# An antibody Fv against ribosomal RNA methyltransferase D

The target is ribosomal RNA small subunit methyltransferase D from Hahella, and the binder is an antibody Fv.

Target sequence: MRHKGKSAPELGQLRIIGGSHRGRKLTFPALDGVRPTPDRVRETLFNWLMPIFPGPRCLDVFCGSGALGLEALSRGAADVTFIDQSPVIASHLKSQIQLLRADNASVASADALSWLRAASPNKPWEVVFLDPPFRKEFLAPALQILAERRLLAANAYVYIEAEVELNPLPLPPGWAISRHKTAGQVQYALCLVRQPD

Starting design: VH: QVQLQQSDAELVKPGASVKISCKASGYLFTGYAIHWAKQKPEQGLEWIGYINPSNGETKYNEKFKGKATLTADKSSSTAYMQLNSLTSEDSAVYFCKRVLGAHWGQGTTLTVSS VL: DIQMTQSPASLSVSVGETVTITCRASENIGSKLAWYQQKQGKSPQLLVYAASKLEDGVPSRFSGSGSGTQYSLKINSLQSEDFGSYYCQHNYGGPWTFGGGTRLEIK

Predicted structure:
């Protein structure tokens, strides 16, 4: 069995499906646990989000390959913030954003829950992507922080990827599933956040 | 460590009601639904329902609608199941279980005796 | 409601034998199935989730398989601590029904 060193990880590929960078091929570190959302799932998600693009401010939490946030950039997000704990992932994603010549994206190399607890955005996020590592108990705390700290715009959307065994999803009060799909052992949910006036 | 601690065994008369508790610790209580199951000695496990403590949502097995009522108290991290109009058919061990993973309460034995 | 038909209802076997328990769902549940072990007087314990994935700490002599409507739990080289009852449960959508159970007894 070969041990892969940290200085030169193998690269996976992903492709931008739509928007201004349609067809552009990008790369990501092929580390254990980095799993880009499949092309057809990403296409379905952005068809669901079509009525609110272009223009939303987006957050890609536990971003991994960055496939979701990169697609949002191409589809005309006002800005995208990417968060991942891995410095290797964060650094590589920055290089991919530079290849797209995007000046409305930022990448944080940080623990996602700590970052969310400390966040003080000038403007609330309108679309949030949550694809945490499965069975690590990250999803529920992330949802709670987003709801309690008032980080989200009125009628924001939160997209969740989770293991199918997490049923029901731990949605905060007033949030509703707008769209839901399963494929294999993964569930994909688009949730509408309802805020008081 | 995730723990679900259920209330002690109950001995009650027919027609009474009982409220069984399930106190959670070691995790974010609002993050996971609590499911309830019934097991009679000569029978297998029956799913009763769940409560989602994050928003109060419940779902019941049709067989248990009207028999069981599920609630949760966020401040004490405790889920409850009330059983009404008890008969001898309600004598069983009742378990709570957290969704996702292998976390069950120890069981609460209910004996309904005339 | 999805019905789970589990067989056999009981089985007498010796230590070292290989055992297969089956569970049939009344409709396709997409491998959204768990297997539990329950020892006398104890709570059930998760063995397998997602039809084939072993819960952490479960011995590798346990394995799950199947898809669609047909699922199996296999125990290779049975040990004395494996005797007890076994249940399947689907988690496709509520109600989350259990199979009728299999009592595994020492021969």
């Amino acid at each position: 069995m070969r041990h892969k060193g940290k200085s030169a990880p193998e690269l996976g590929q992903l492709r931008i499906i739509g928007g201004s960078h349609r067809g552009r091929k990008l790369t990501f570190p092929a580390l254990d646990g980095v799993r880009p959302t499949p092309d057809r799932v990403r296409e379905t998600l952005f068809n669901w989000l079509m009525p609110i693009f272009p223009g939303p401010r987006c957050l890609d939490v536990f971003c991994g390959s960055g496939a979701l946030g990169l697609e949002a950039l191409s589809r005309g997000a006002a800005d995208v913030t990417f968060i991942d704990q891995s410095p290797v992932i964060a650094s590589h994603l920055k290089s991919q954003i530079q290849l797209l010549r995007a000046d409305n994206a930022s990448v944080a190399s940080a623990d996602a829950l700590s970052w969310l607890r400390a966040a003080s955005p000038n403007k609330p996020w309108e679309v949030v992507f949550l694809d945490p590592p499965f069975r690590k108990e990250f999803l529920a705390p992330a949802l709670q922080i987003l709801a309690e700290r008032r980080l989200l715009a009125a009628n924001a959307y939160v997209y969740i990827e989770a293991e199918v065994e997490l049923n029901p999803l731990p949605l905060p009060p007033g949030w509703a599933i707008s769209r839901h799909k399963t494929a294999g052992q993964v569930q994909y949910a688009l949730c509408l956040v309802r805020q008081p006036d | 460590q995730v723990q679900l601690q259920q209330s002690d065994a109950e001995l009650v008369k027919p027609g009474a009601s009982v409220k069984i508790s399930c106190k959670a610790s070691g995790y974010l209580f609002t993050g996971y639904a609590i499911h309830w199951a019934k097991q009679k000695p000569e029978q297998g496990l029956e799913w009763i329902g769940y409560i989602n403590p994050s928003n109060g949502e419940t779902k019941y097995n049709e067989k248990f609608k009207g028999k069981a009522t599920l609630t949760a108290d966020k401040s004490s991290s405790t889920a409850y199941m009330q059983l009404n109009s008890l008969t001898s058919e309600d004598s069983a061990v009742y378990f709570c279980k957290r969704v996702l993973g292998a976390h069950w309460g120890q069981g609460t034995t209910l004996t309904v005796s005339s | 409601d999805i019905q789970m038909t589990q067989s056999p209802a009981s089985l007498s076997v010796s230590v070292g034998e290989t055992v297969t328990i089956t569970c049939r769902a009344s409709e396709n549940i997409g491998s959204k199935l768990a297997w539990y072990q329950q020892k006398q007087g104890k709570s059930p314990q998760l063995l397998v989730y997602a039809a084939s994935k072993l819960e952490d700490g479960v011995p590798s002599r346990f394995s799950g398989s199947g898809s669609g409507t047909q699922y199996s739990l296999k125990i290779n080289s049975l040990q004395s601590e494996d005797f007890g009852s076994y249940y399947c449960q689907h988690n496709y959508g509520g109600p989350w029904t259990f199979g009728g159970g299999t009592r595994l007894e020492i021969k």

The site is mostly loop. It centres on the stretch from V164 to P173, where acidic and polar residues give way to prolines and leucines. Around it lie E163 on a strand, the loop residues R135, E137 and Q185, and a helical patch of A140, P141 and Q144.

Binder residues carry H: for the heavy chain or L: for the light, and target residues have no prefix. Numbering runs sequentially along each chain. All structures and binding effects described here are computed, not measured. Each step is compared with the working design, the best found up to that point.

## Step 1: H:S54R and L:G93A

H:S54, in CDR-H2, hydrogen-bonds to the backbone of L171, while L:G93, in CDR-L3, only grazes N167. Mutating both brings a large predicted loss, and the starting design stays. The complex cannot be modelled reliably. A long, charged arginine may suit the proline-rich loop poorly, but the alanine could also be responsible.

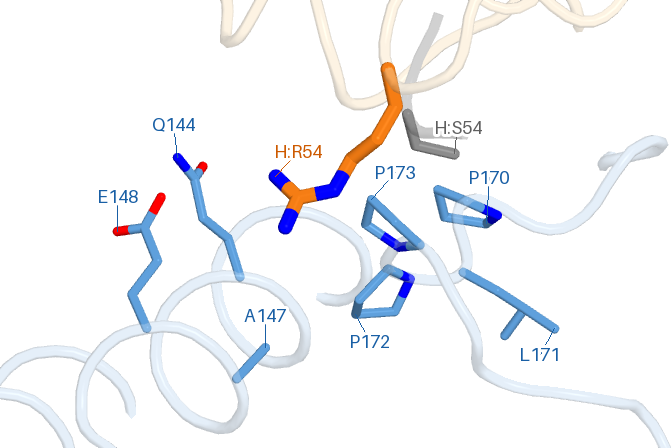
H:S54R near Q144 and P170 to P173, with the old side chain gray, the new one orange and target residues blue. Dashes in these pictures mark polar contacts in a single prediction; the text counts only contacts that most of the models share.

## Step 2: H:Y50T, H:G101E and L:G93S

H:Y50 rests against P168, and the two glycines, H:G101 and L:G93, brush R135 and N167 respectively. The result is a large predicted loss, so none of the mutations is kept. No dependable pose emerges. Aromatic rings stack well on proline, which threonine cannot do, though either glycine may also be needed for its small size or flexibility.

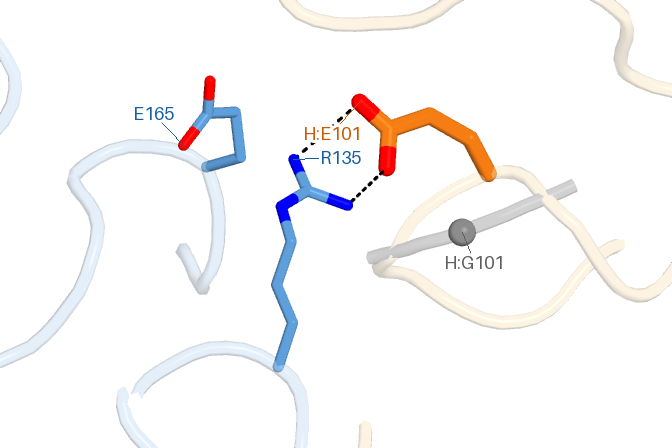
H:G101E with R135 and E165.

## Step 3: L:W96H

L:W96, in CDR-L3, packs against N167. Histidine here gives a predicted loss and is set aside. The binding arrangement becomes uncertain, so the cause is unclear. In this sequence context, the smaller ring may fill the space beside N167 less well.

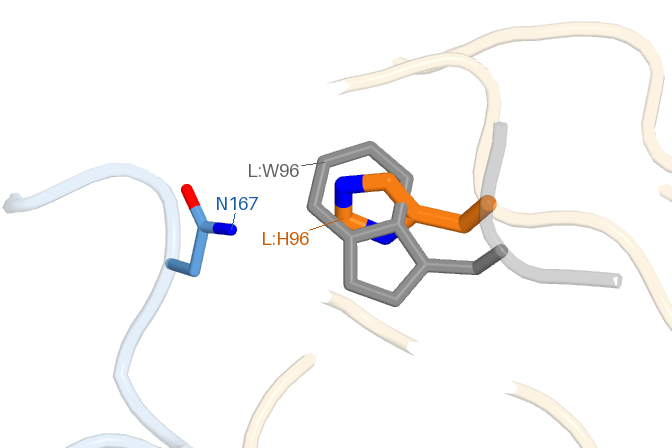
L:W96H beside N167.

## Step 4: H:N52Y and L:N91F

H:N52 lies against P168 and hydrogen-bonds to the backbone of L169, while L:N91 lightly touches E165 and N167. A large predicted loss follows, and the pair is discarded. The modelled pose is unreliable. Both mutations put a bulky ring where a compact amide sat close to the target's central loop, so crowding is a plausible cause.

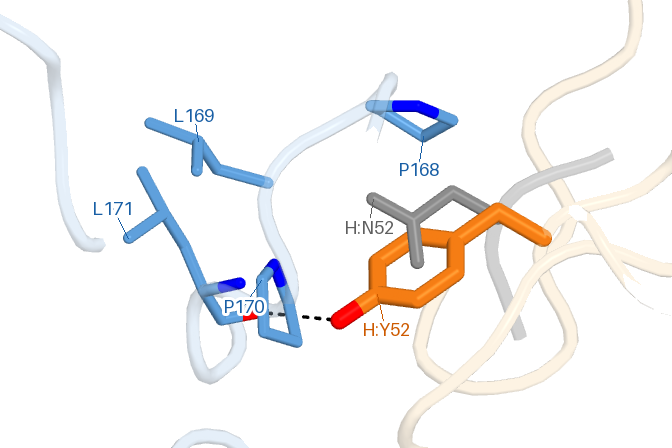
H:N52Y with the loop from P168 to L171.

## Step 5: H:S54M

The serine that hydrogen-bonds to the L171 backbone now changes alone. Methionine yields a predicted gain and enters the working design. It gives up the hydrogen bond and packs against P170 and P172. Its flexible, nonpolar side chain probably gains more by covering these proline rings than serine did from an exposed bond that water could also supply.

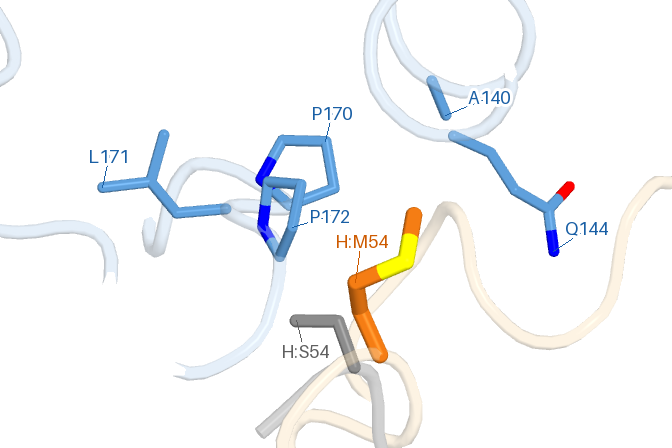
H:S54M among A140, Q144, P170, L171 and P172.

## Step 6: H:L28D and L:E55F

H:L28, in CDR-H1, covers A140, P141 and Q144. L:E55, which formed a salt bridge with R135 at the start, only skims it in the working design. Together the mutations cause a large predicted loss and are dropped. With no trustworthy pose, only chemistry offers a guide: aspartate brings charge to a largely nonpolar patch near the acidic E137, and phenylalanine removes a countercharge for R135.

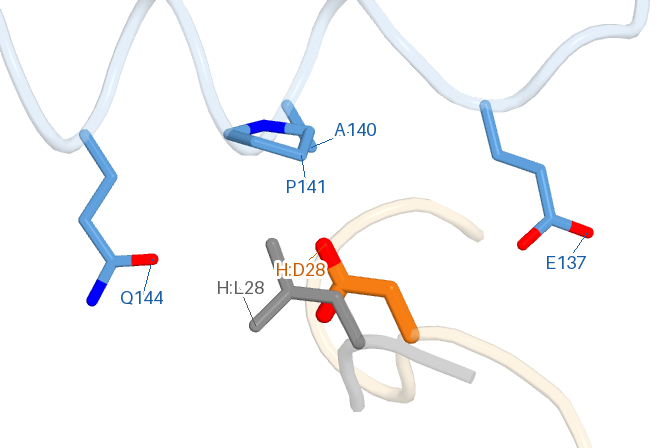
H:L28D with E137, A140, P141 and Q144.

## Step 7: H:L28I and H:L100Y

H:L28 sits on the helical patch, and H:L100, in CDR-H3, packs against E163, E165 and L166. Predicted binding is essentially unchanged, and the working design stands.

H:I28 contacts P141 and E137, hydrogen-bonding to the latter through backbone. H:Y100 bonds to E163 and reaches R135 but leaves L166. Elsewhere, H:M54 picks up A140, while the H:R98 salt bridge to E137 disappears, as does the packing of L:K32 on V164 and L:Y49 on R135. The new contacts seem to offset the lost ones.

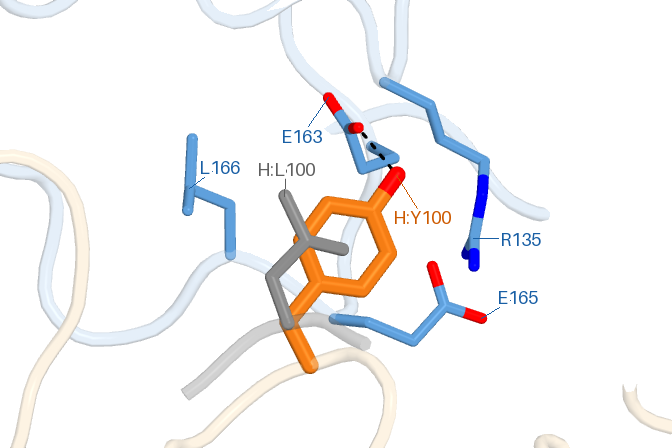
H:L100Y with R135, E163, E165 and L166.

## Step 8: H:L28F and L:K32V

Again H:L28 starts on A140, P141 and Q144, while L:K32, in CDR-L1, lies against V164. This pair produces a predicted gain, and both mutations are carried forward. Each new residue keeps its predecessor's partners. Phenylalanine may cover the helix more fully, and valine may be a better nonpolar match for V164, but their contributions cannot be separated.

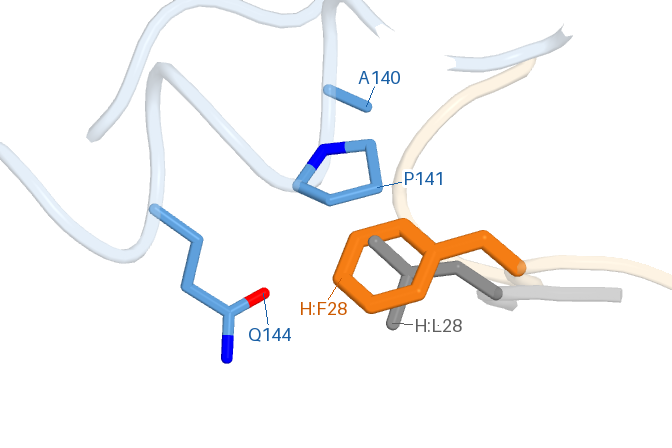
H:L28F against A140, P141 and Q144.

## Step 9: H:F28V, H:Y32K and H:G101Q

H:F28 covers the helical patch, H:Y32 packs against E137 and L166, and H:G101 has slight contact with R135. Replacing all three leads to a large predicted loss, leaving the working design as it was. No pose is well supported. Removing both CDR-H1 rings probably costs packing surface that a possible attraction between lysine and E137 cannot repay, though the glycine mutation may contribute.

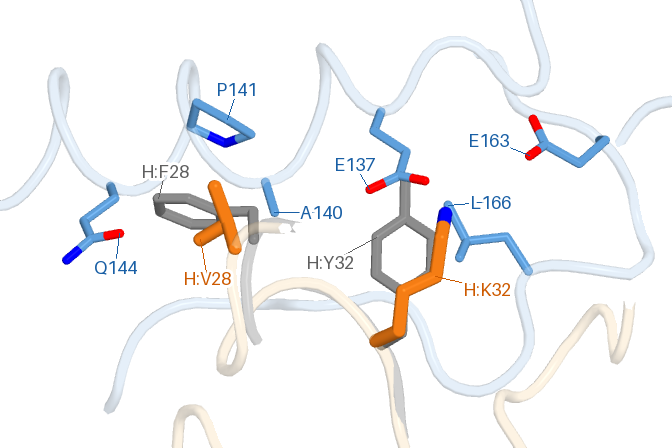
H:F28V and H:Y32K with E137, A140, P141, Q144, E163 and L166.

## Step 10: H:R98Y and L:Y49L

H:R98, in CDR-H3, forms a salt bridge with E137, and the framework residue L:Y49 packs against R135. The outcome is a large predicted loss, and neither mutation is retained. The pose is too uncertain to read. Leucine lacks the aromatic face that suits an arginine, but the heavy-chain mutation could account for the result by itself.

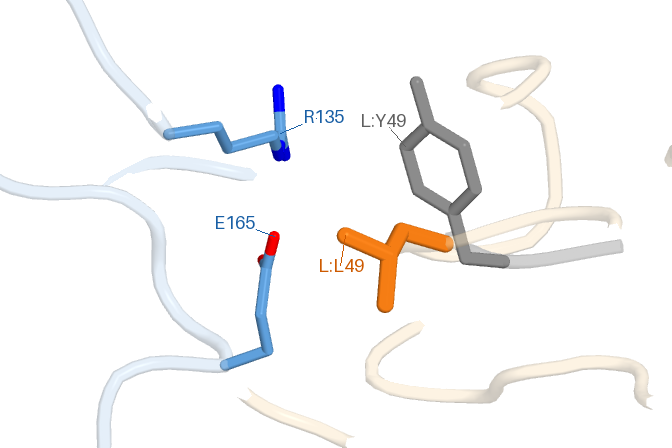
L:Y49L with R135 and E165.

## Step 11: H:R98Y

Here the arginine paired with E137 is the only residue changed. This too is a large predicted loss and is not adopted.

H:Y98 hardly reaches E137, and the effects spread. H:Y32 gains contacts with A140 and P170, H:F28 loses A140, and H:N52 loses both P168 and its bond to the L169 backbone. Beyond removing a salt bridge, the rigid ring appears to disturb how the neighbouring loops sit on the target.

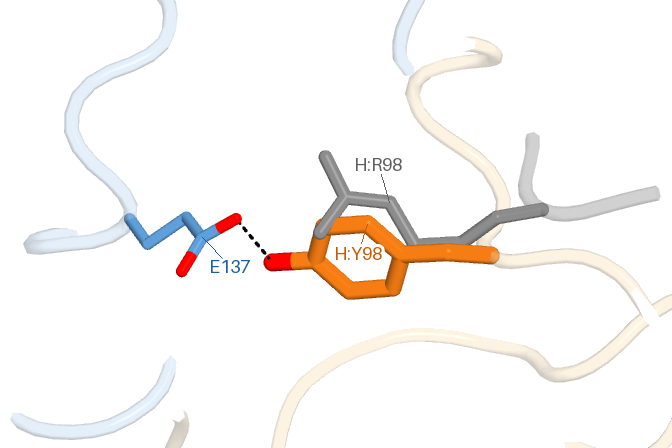
H:R98Y near E137.

## Step 12: H:M54N and H:G101L

H:M54 now packs on A140 and P170, and H:G101 is at the edge of R135. The working design is kept, because this pair incurs a large predicted loss.

H:N54 restores the bond to the L171 backbone that serine made, but gives up the nonpolar packing. H:L101 finds no stable partner, although H:V99 gains contact with L166. The result fits a preference for nonpolar coverage at H:54, but the leucine may share the cost.

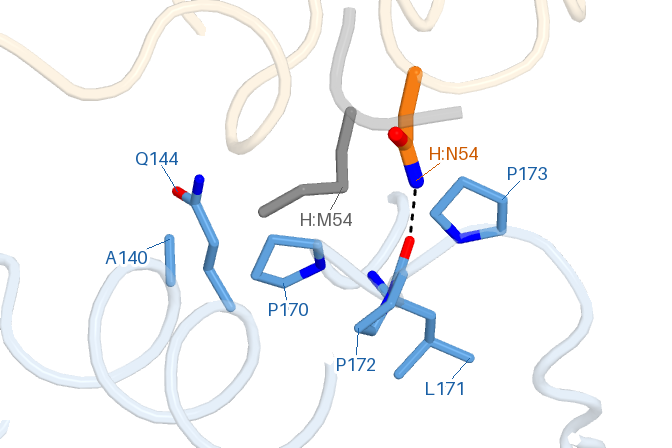
H:M54N with A140, Q144 and P170 to P173.

## Step 13: H:T58I, H:R98G and L:W96H

H:T58 has no lasting target contact, nor at this stage does L:W96, while H:R98 still pairs with E137. The combination delivers a predicted gain, and all three mutations join the working design.

Neither H:I58 nor H:G98 holds a contact, but L:H96 packs against N167. H:F28 adds a backbone-mediated hydrogen bond to E137, H:M54 reaches L171 and L:V32 reaches E165, while H:L100 loses E163. The salt bridge is thus dispensable in this model, and glycine may let the loops settle where tyrosine disturbed them. No single mutation can take the credit. Since L:W96H alone was a predicted loss in step 3, either its effect depends on context or the other mutations outweigh it.

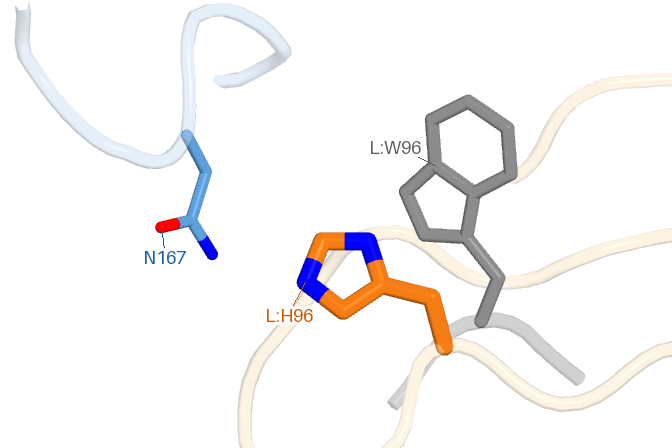
L:W96H next to N167.

## Step 14: H:L100F and L:Y92L

H:L100 packs on E165 and L166, and L:Y92 makes a backbone-mediated hydrogen bond with N167. Changing them gives a large predicted loss, so both stay as they were.

H:F100 extends to R135 and E163, but L:L92 only grazes N167. Farther away, the bonds from H:T30 to Q144 and from H:N52 to the L169 backbone vanish, along with the contact between H:M54 and L171. The binder may have shifted on the site. Tyrosine at H:100 was tolerated in step 7, so ring size alone is an unlikely explanation.

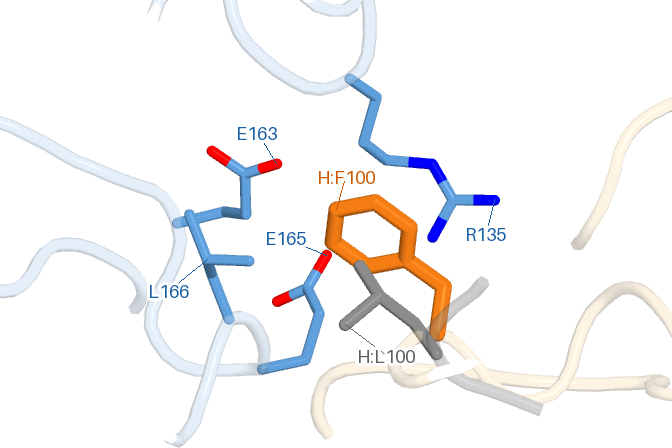
H:L100F with R135, E163, E165 and L166.

## Step 15: L:K53R

L:K53, in CDR-L2, packs against Q185 and hydrogen-bonds to it. Arginine makes no appreciable predicted difference, and lysine is retained. The packing survives without the hydrogen bond, suggesting that this bond adds little.

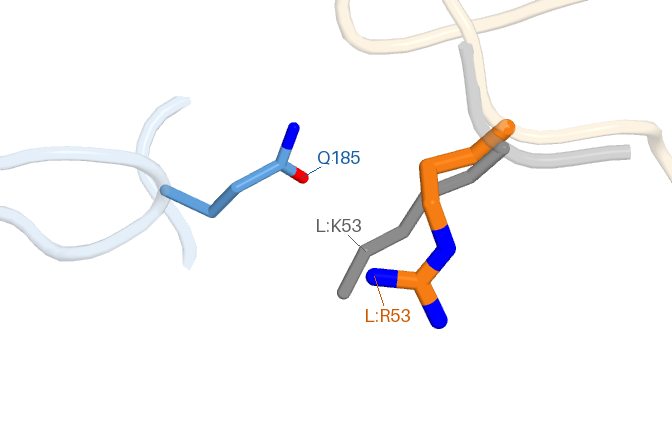
L:K53R beside Q185.

## The final design

The best design is the one from step 13, carrying H:L28F, H:S54M, H:T58I, H:R98G, L:K32V and L:W96H. It shows a large predicted gain over the start, and its interface is modelled with confidence.

Final design: VH: QVQLQQSDAELVKPGASVKISCKASGYFFTGYAIHWAKQKPEQGLEWIGYINPMNGEIKYNEKFKGKATLTADKSSSTAYMQLNSLTSEDSAVYFCKGVLGAHWGQGTTLTVSS VL: DIQMTQSPASLSVSVGETVTITCRASENIGSVLAWYQQKQGKSPQLLVYAASKLEDGVPSRFSGSGSGTQYSLKINSLQSEDFGSYYCQHNYGGPHTFGGGTRLEIK

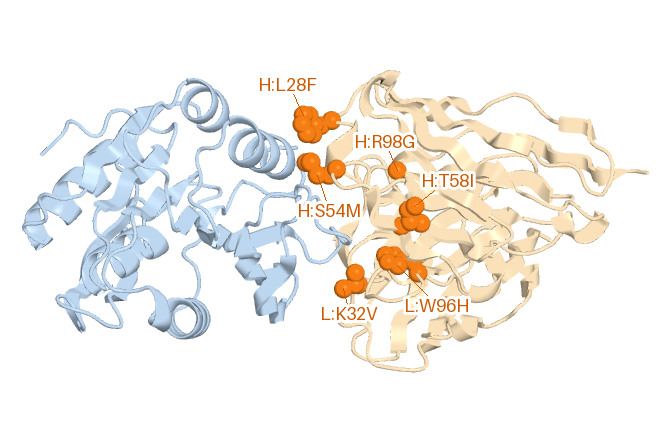
The whole final complex, with the target pale blue, the binder pale orange and side chains that differ from the start as orange spheres.

## What this target wants from a binder

The predictions favor nonpolar coverage of the target's prolines. The clearest case is methionine at H:54, spanning A140 and P170 to P172. The best design also places phenylalanine at H:28 on the helical patch, tyrosine at H:50 on P168 and valine at L:32 on V164, with H:Y32 and H:L100 against L166.

Polar contacts appear to hold this packing in register. H:N52 and H:N55 bond to the backbone of L169 and L171, H:T30 bonds to Q144, and L:N91, L:Y92 and L:H96 gather around N167. R135 is met by the ring of L:Y49 and the charge of L:E55, whereas E137 need not have a countercharge.

The predictions argue most directly against tyrosine at H:98, where the best design has glycine. Other warnings come from combined mutations and are less certain: avoid charge at H:28 or H:54, rings at H:52 or L:91, loss of the tyrosines at H:32, H:50 or L:92, and replacement of the glycines at H:101 and L:93.